The target is a ChrR-like cupin domain-containing protein from Pseudomonadota, and the sequence shown may be just one domain of it. The site combines a stretch of strand, several loops and part of a helix, presenting hydrophobic side chains, backbone groups and acidic residues.

Target sequence: MTVYQFDESNIRWHTIEGFDHLSYFIYEVDEINKGVDLLFKFSANQKIALHRHKANYRTLVVQGELRIYRPNGELKEIRPVGSYVATDAGGEPHTEGGGDQDVVVFFSNRNVADVIYEILDDDLQPIATFGLPEFKALLKAQST

The binder is a nanobody, which starts as: EVQLVESGGGLVQAGGSLRLSCVASGITLDGRIVAWYRQPPGNERDWVATIYLGRELYADSVKGRFTVSRDNAKNTLYLQMNSLEPEDTATYYCWDFESDIWGQGTLVTVSS

Structure prediction before any mutation:
């Protein structure tokens, strides 16, 4: 039986210091049309930093399954490979991670006004933000 | 091991200024998300300011009065506090996001 596997051979994964369990590869930061297209890889059986989305976005699960958790750690949703979801800005805070294997998800952030992600502490305070300038800096670091 | 050590607290009159320092060892602060929190007497710990990716973010209560900065050569995080008010009285802590390590705190008392 042939098992589906996403071919990562032409993807150079990068990390952000301070953000465990997460790797990225940015395809595009579009400052004119206000969007960011990228892959995230989340580690198996782990959760990334708690966050809130501040821009409209689309996700496509391309490998593994995406497990989404409420801030209290309760499993909210599982999205299997091939799942495509369109989500408006301003949703509830969450965290996410892989299932029994790493998950790879394509994210298309659209209609970005300023902020794409708010990083939250355990009291749901927005202690850091990532927007177009931050992703532009990450894209520049990706080229080295 | 990772250690964060705050200093620079003390007694200051309202309207005055202080600069707090947080010296890190066991980690390199450059490129990390690092923050200041404060805990007023008898109250919960509150977020004050974060520095990350060359940017700074502030709680509304301190915006325009406080400045967070980092000296990468000294592996030190700073908090410049101007126009201090009695409500700023608290123990101030530095915190590293990735390691979830807190410093011991430094007490700031603002007298009227």
């Amino acid at each position: 039986m042939t098992v589906y596997q996403f071919d990562e051979s032409n993807i150079r994964w990068h990390t952000i210091e301070g953000f465990d369990h997460l790797s990225y590869f940015i395809y595009e930061v579009d400052e004119i049309n206000k969007g960011v297209d990228l892959l995230f890889k989340f580690s198996a059986n782990q959760k990334i930093a708690l966050h809130r989305h501040k821009a409209n976005y689309r996700t496509l699960v391309v490998q593994g399954e995406l497990r989404i958790y409420r801030p209290n750690g309760e499993l909210k949703e599982i999205r299997p490979v091939g799942s495509y979801v369109a989500t408006d800005a301003g949703g509830e805070p969450h965290t996410e991670g892989g299932g029994d294997q790493d998950v790879v998800v394509f994210f298309s952030n659209r209609n970005v006004a300023d902020v794409i992600y708010e990083i939250l502490d355990d009291d749901l305070q927005p202690i850091a933000t990532f927007g177009l300038p931050e992703f532009k800096a990450l894209l520049k670091a990706q080229s080295t | 091991e990772v250690q964060l050590v705050e200093s620079g607290g003390g007694l200051v009159q309202a309207g005055g200024s202080l600069r707090l320092s947080c010296v890190a060892s066991g980690i390199t602060l450059d490129g990390r998300i690092v923050a200041w929190y404060r805990q007023p007497p008898g109250n919960e710990r509150d977020w004050v300011a974060t520095i990350y990716l060359g940017r700074e973010l502030y709680a509304d209560s301190v915006k325009g009065r406080f400045t967070v900065s980092r000296d990468n050569a000294k592996n030190t995080l700073y908090l410049q506090m101007n126009s201090l008010e009695p409500e700023d009285t608290a123990t101030y802590y530095c915190w590293d996001f990735e390691s979830d390590i807190w410093g011991q705190g430094t007490l700031v008392t603002v007298s009227s």

Numbering runs sequentially along each chain, not by an antibody scheme. All structures and outcomes here come from computation, not experiment. Each variant is built on the best design so far, called the working design, and compared with it.

Following the substitution of methionine for Phe97 in the binder's CDR3, the complex is predicted to be less stable. The phenylalanine rests against the target's Gly18, Phe19, Ala49, Ile119 and Ile127, whereas the variant cannot be placed with confidence. A flexible chain may be a poor stand-in for the flat ring on this mostly nonpolar patch.

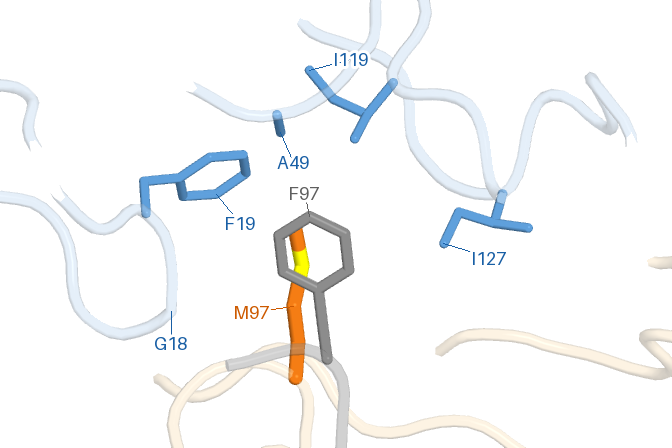
Methionine (orange) in place of the binder's Phe97 (gray), with target residues Gly18, Phe19, Ala49, Ile119 and Ile127 in blue. These views use one predicted model apiece and draw its polar contacts as dashes; only those that persist from model to model count as bonds in the text.

When introduced into CDR2, leucine in place of Thr50 greatly impairs predicted binding. The threonine lies against the target's Ile127 and hydrogen bonds to its backbone. Leucine is larger and has no hydroxyl, and either difference might explain why no reliable binding mode emerges.

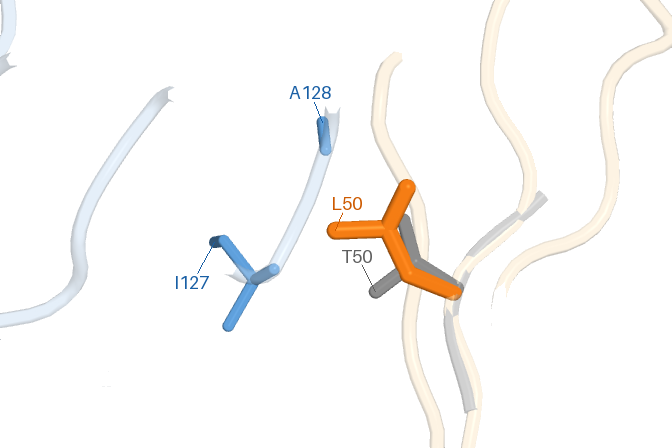
Leucine in place of Thr50, overlaid on the earlier pose, by target residues Ile127 and Ala128.

Isoleucine in place of Phe97: a much worse binder, by prediction. The model no longer settles on a position for the nanobody. Isoleucine is hydrophobic but short and branched, and may not span the patch from the target's Phe19 to Ile127 as the ring does.

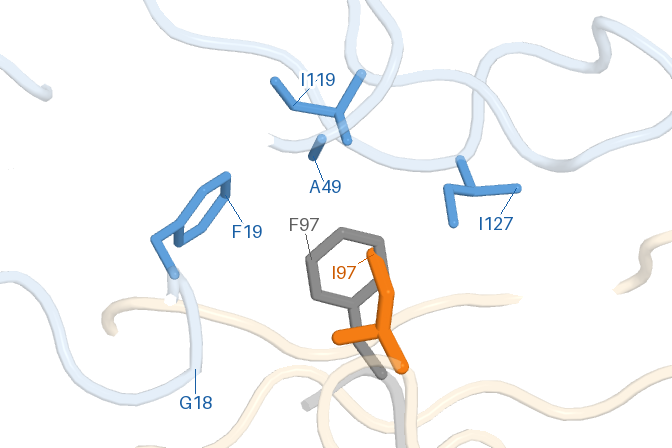
Isoleucine in place of Phe97, with target residues Gly18, Phe19, Ala49, Ile119 and Ile127.

Computed binding with alanine in place of Thr50 is far weaker, and the docking is uncertain. Alanine is too small to crowd anything, which points to the lost hydrogen bond or lost packing at the target's Ile127.

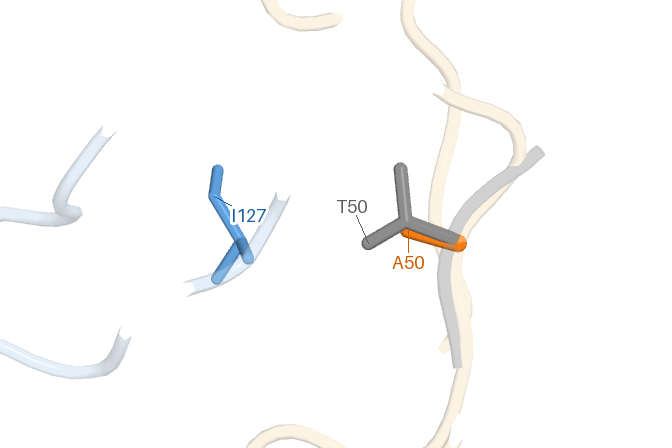
Alanine in place of Thr50, overlaid on the earlier pose, by target residue Ile127.

Here is what methionine in place of Leu53 does to this binder: it raises predicted affinity substantially. In CDR2, the leucine touches the target's Phe130 and Glu134, while methionine touches only Glu134. Nearby, the binder's Tyr52 gives up its hydrogen bonds to the target's Thr129 and shifts from Ala128 to Phe130, and the binder's Ile33 picks up Ala128. The unbranched side chain may let its neighbors settle better, although the contacts alone do not explain so large a gain. This variant becomes the working design.

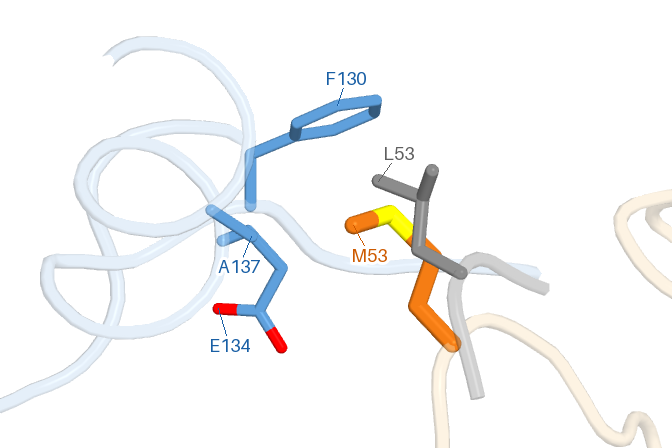
Methionine in place of Leu53, with target residues Phe130, Glu134 and Ala137.

With methionine in place of Thr50, the modelled complex is much less stable and has no dependable geometry. Despite its flexibility, methionine cannot reproduce the hydroxyl's likely role in bonding to the backbone of the target's Ile127.

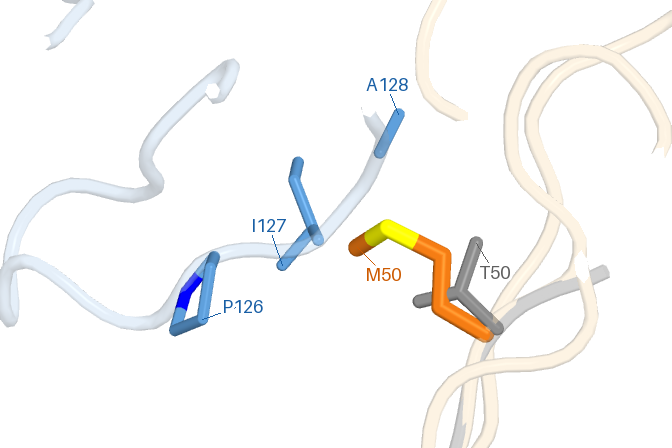
Methionine in place of Thr50, overlaid on the earlier pose, by target residues Pro126, Ile127 and Ala128.

Introducing leucine in place of Phe97 is expected to impair binding severely. The ring in the working design reaches the target's Gly18, Phe19, Ile119 and Ile127, but leucine keeps only Phe19. The binder's Arg55 also loses its salt bridge to the target's Asp114, and the binder's Glu98 comes near the like-charged Asp20 of the target. The cost seems to spread beyond the substituted position.

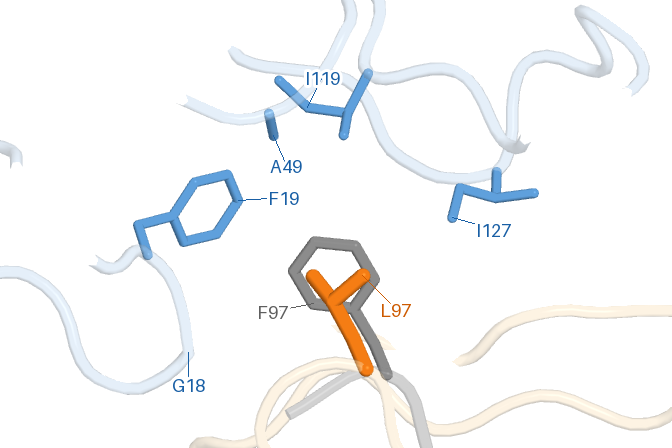
Leucine in place of Phe97, with target residues Gly18, Phe19, Ala49, Ile119 and Ile127.

Tyrosine in place of Arg32 in CDR1, with histidine in place of Arg55 in CDR2: a far worse predicted binder. Arg32 forms a salt bridge with the target's Glu17, and Arg55 bridges to its Asp114 and Glu134. The variant has no trustworthy pose. Removing positive charge opposite these acids is a plausible cause, but the two substitutions cannot be judged separately.

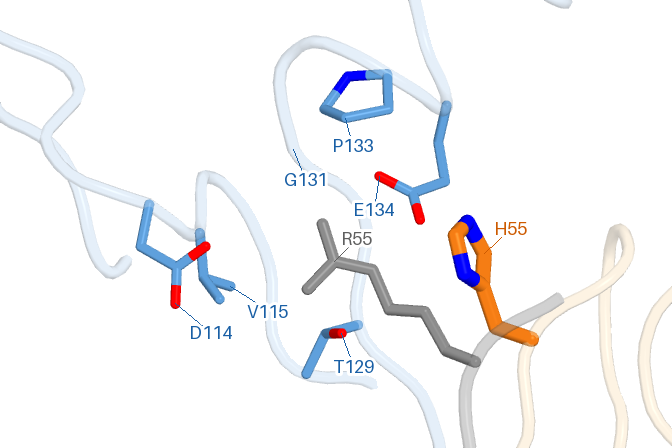
Histidine in place of Arg55, with target residues including Asp114, Thr129 and Glu134.

Binding with methionine in place of Phe97 and glutamine in place of Glu98 is predicted to be weaker. Glutamine keeps contact with the target's Gly18 and removes a negative charge near its Glu17. Methionine, however, retains only the target's Phe19 from the ring's contacts. Any electrostatic relief apparently falls short of the lost packing.

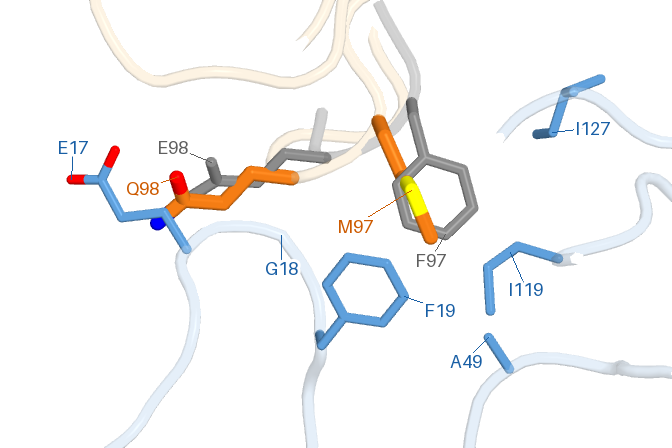
Methionine and glutamine in place of Phe97 and Glu98, with target residues including Glu17, Gly18, Phe19 and Ile127.

Valine in place of Thr50 sharply lowers computed affinity, leaving the binder's placement unresolved. This comparison is especially informative because valine has nearly threonine's shape, with a methyl where the hydroxyl was. Together with leucine, alanine and methionine, it suggests that the hydrogen bond to the target's Ile127 backbone is what matters here.

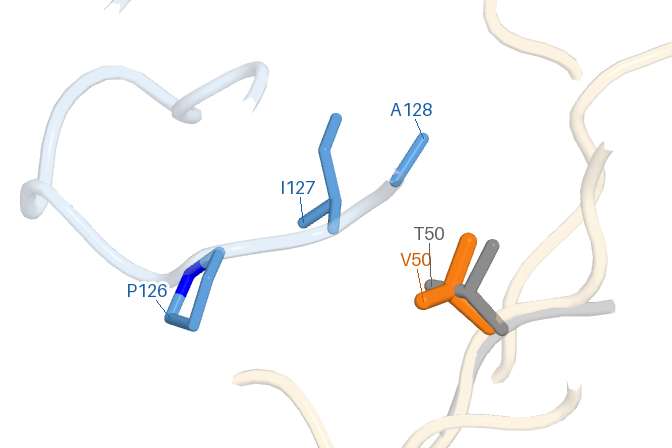
Valine in place of Thr50, overlaid on the earlier pose, by target residues Pro126, Ile127 and Ala128.

Following the substitution of lysine for Phe97, the complex is predicted to be more stable. The ring's packing disappears, and lysine instead hydrogen bonds to the backbone of the target's Gly18. Methionine, isoleucine and leucine offer no comparable polar group, so this bond may be what compensates for the ring. A positive charge could also suit a loop carrying the target's Glu17 and Asp20, though no salt bridge is seen. Lys97 joins Met53 in the working design.

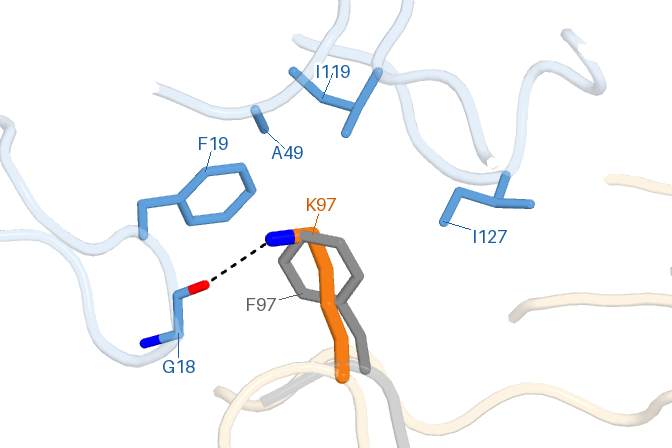
Lysine in place of Phe97, with target residues Gly18, Phe19, Ala49, Ile119 and Ile127.

When introduced together, tyrosine in place of Arg55 and isoleucine in place of Trp95 strongly impair predicted binding. Arg55 supplies the salt bridges to the target's Asp114 and Glu134, while Trp95 in CDR3 lies against its Ile127. No convincing complex forms, and lost charge, lost aromatic bulk or both could be responsible.

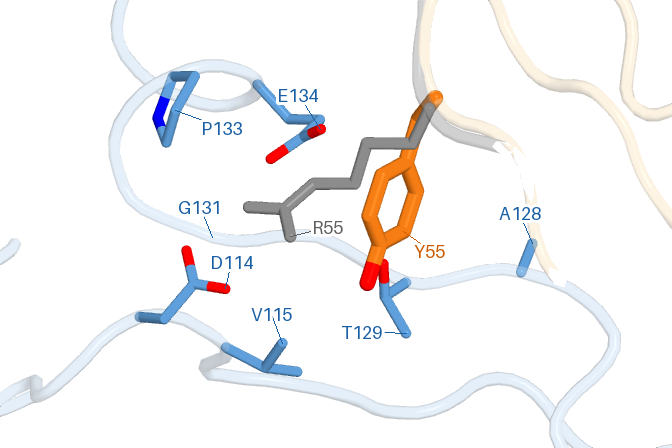
Tyrosine in place of Arg55, overlaid on the earlier pose, by target residues including Asp114, Pro133 and Glu134.

Glutamine in place of Arg55, with arginine in place of Leu57: a much poorer binder in the model. Glutamine trades the salt bridges for hydrogen bonds to the target's Thr129 and Glu134. Arg57 keeps leucine's contacts with the target's Ala128 and Thr129 and adds packing and a backbone hydrogen bond at Pro126, which the binder's Trp47 no longer touches. These new bonds appear not to replace the charge pairing, though neither substitution is isolated.

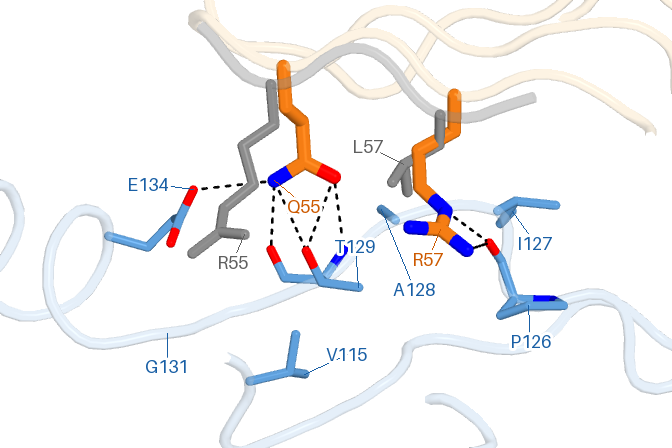
Glutamine and arginine in place of Arg55 and Leu57, with target residues including Pro126, Ala128, Thr129 and Glu134.

Expected binding with leucine in place of Tyr52 and serine in place of Lys97 is much weaker, and the model finds no secure pose. The pair removes both the CDR2 ring against the target's Phe130 and the long side chain that reaches its Gly18 backbone. Either replacement may simply be too short.

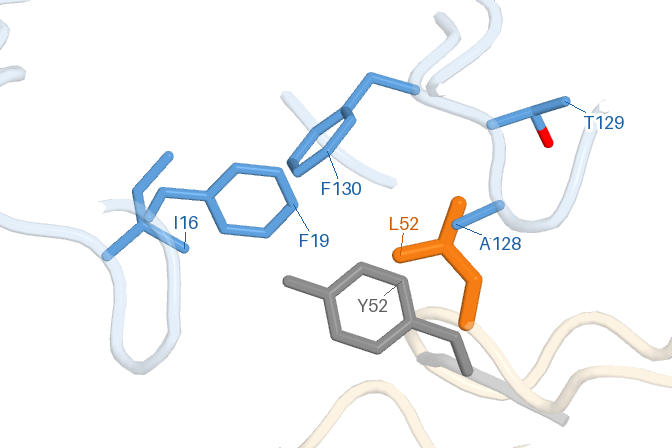
Leucine in place of Tyr52, overlaid on the earlier pose, by target residues including Phe19, Ala128 and Phe130.

Leucine in place of Gly31 in CDR1, combined with tyrosine in place of Arg55, lowers predicted affinity considerably. Leucine only grazes the target's Glu17, as glycine did. Tyr55 rests on the target's Pro133 and Glu134 but makes no salt bridges. The binder's Tyr52 moves from the target's Phe130 back to Thr129, and the binder's Ile33 leaves Ala128. Lost charge pairing is again a likely contributor, though replacing a glycine may carry its own cost.

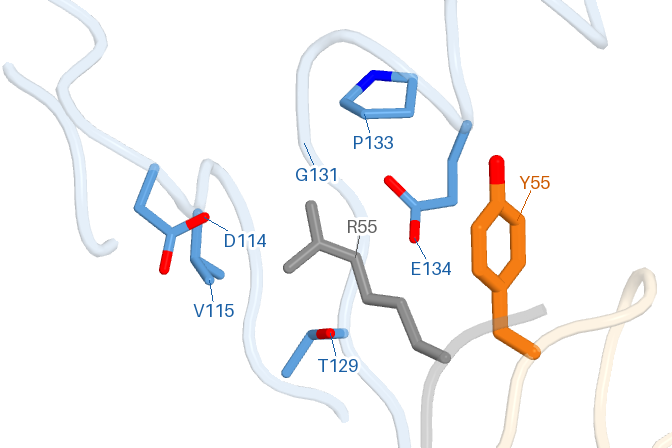
Tyrosine in place of Arg55, with target residues including Asp114, Pro133 and Glu134.

With tryptophan in place of Tyr52 and alanine in place of Glu98, the computed complex is more stable. Tyrosine touches only the target's Phe130, whereas the larger indole also reaches Phe19 and Ala128. Alanine gives up the glutamate's packing on the target's Glu17 and Gly18 and its hydrogen bond to the Gly18 backbone, but removes the like charge beside Glu17. Broader packing and reduced repulsion could each help, and both substitutions pass into the working design.

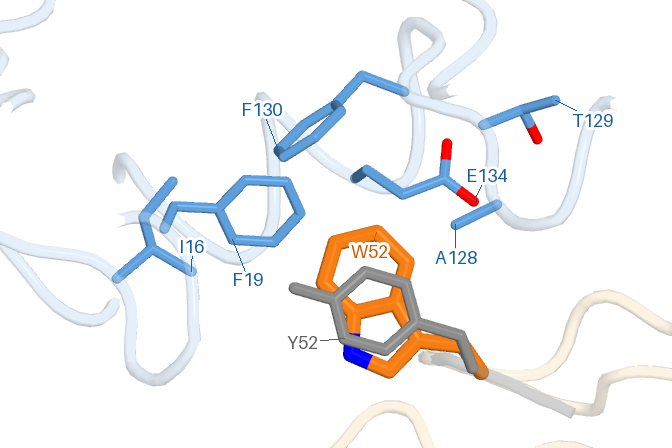
Tryptophan in place of Tyr52, with target residues including Phe19, Ala128 and Phe130.

When introduced alone, asparagine in place of Arg55 impairs predicted binding. The short, neutral side chain merely brushes the target's Thr129 and Glu134, and the salt bridges to Asp114 and Glu134 are gone. This isolates position 55 and supports the inference that it needs reach and positive charge. The working design keeps its arginine.

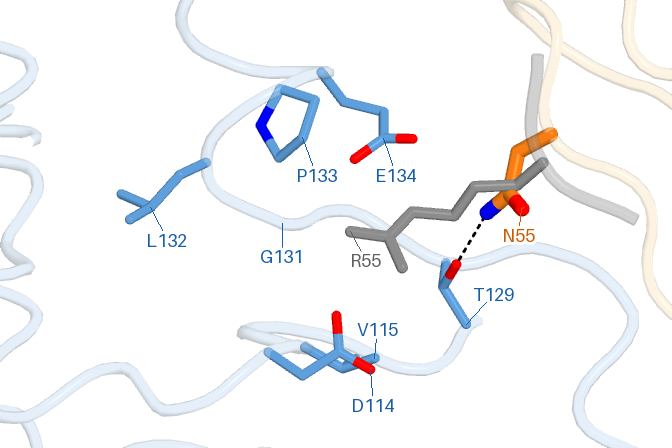
Asparagine in place of Arg55, with target residues including Asp114, Thr129 and Glu134.

The best design overall carries Trp52, Met53, Lys97 and Ala98. It is predicted to bind far better than the starting nanobody, with a confidently modelled interface.

Final sequence: EVQLVESGGGLVQAGGSLRLSCVASGITLDGRIVAWYRQPPGNERDWVATIWMGRELYADSVKGRFTVSRDNAKNTLYLQMNSLEPEDTATYYCWDKASDIWGQGTLVTVSS

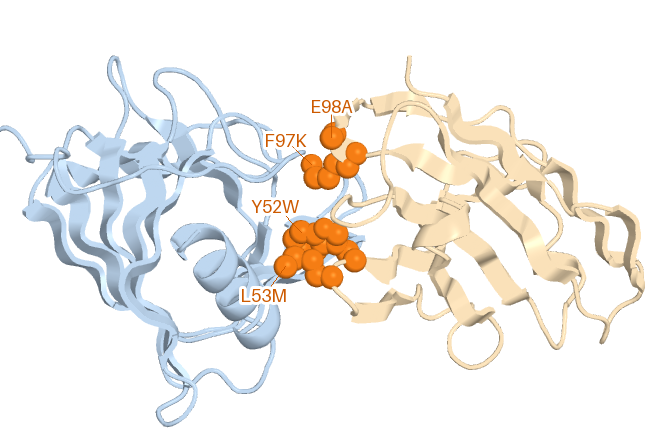
The final complex, with the target in pale blue, the binder in pale orange and the side chains that differ from the start as orange spheres.

Against this target, the predictions favor a binder that grips the strand around the target's Ile127 and meets the flanking acids with positive charge. On the binder, position 50 is best left as threonine, whose hydroxyl appears to anchor the Ile127 backbone. Position 55 favors arginine, opposite the target's Asp114 and Glu134. At position 97, lysine bonded to the target's Gly18 backbone does best, with phenylalanine next, and position 53 prefers methionine to leucine. A large aromatic at 52, against the target's Phe19, Ala128 and Phe130, and a small neutral residue at 98 are favored as a pair.

The binder's Arg32 pairs with the target's Glu17, its Trp47 and Trp95 cover Ile127, its Ile33 and Leu57 meet Ala128, and its Tyr37 hydrogen bonds to Asp121. These are reasonable to keep, though none is tested alone. The predictions argue against nonpolar residues at 50, neutral replacements at 55, and methionine, leucine or isoleucine at 97.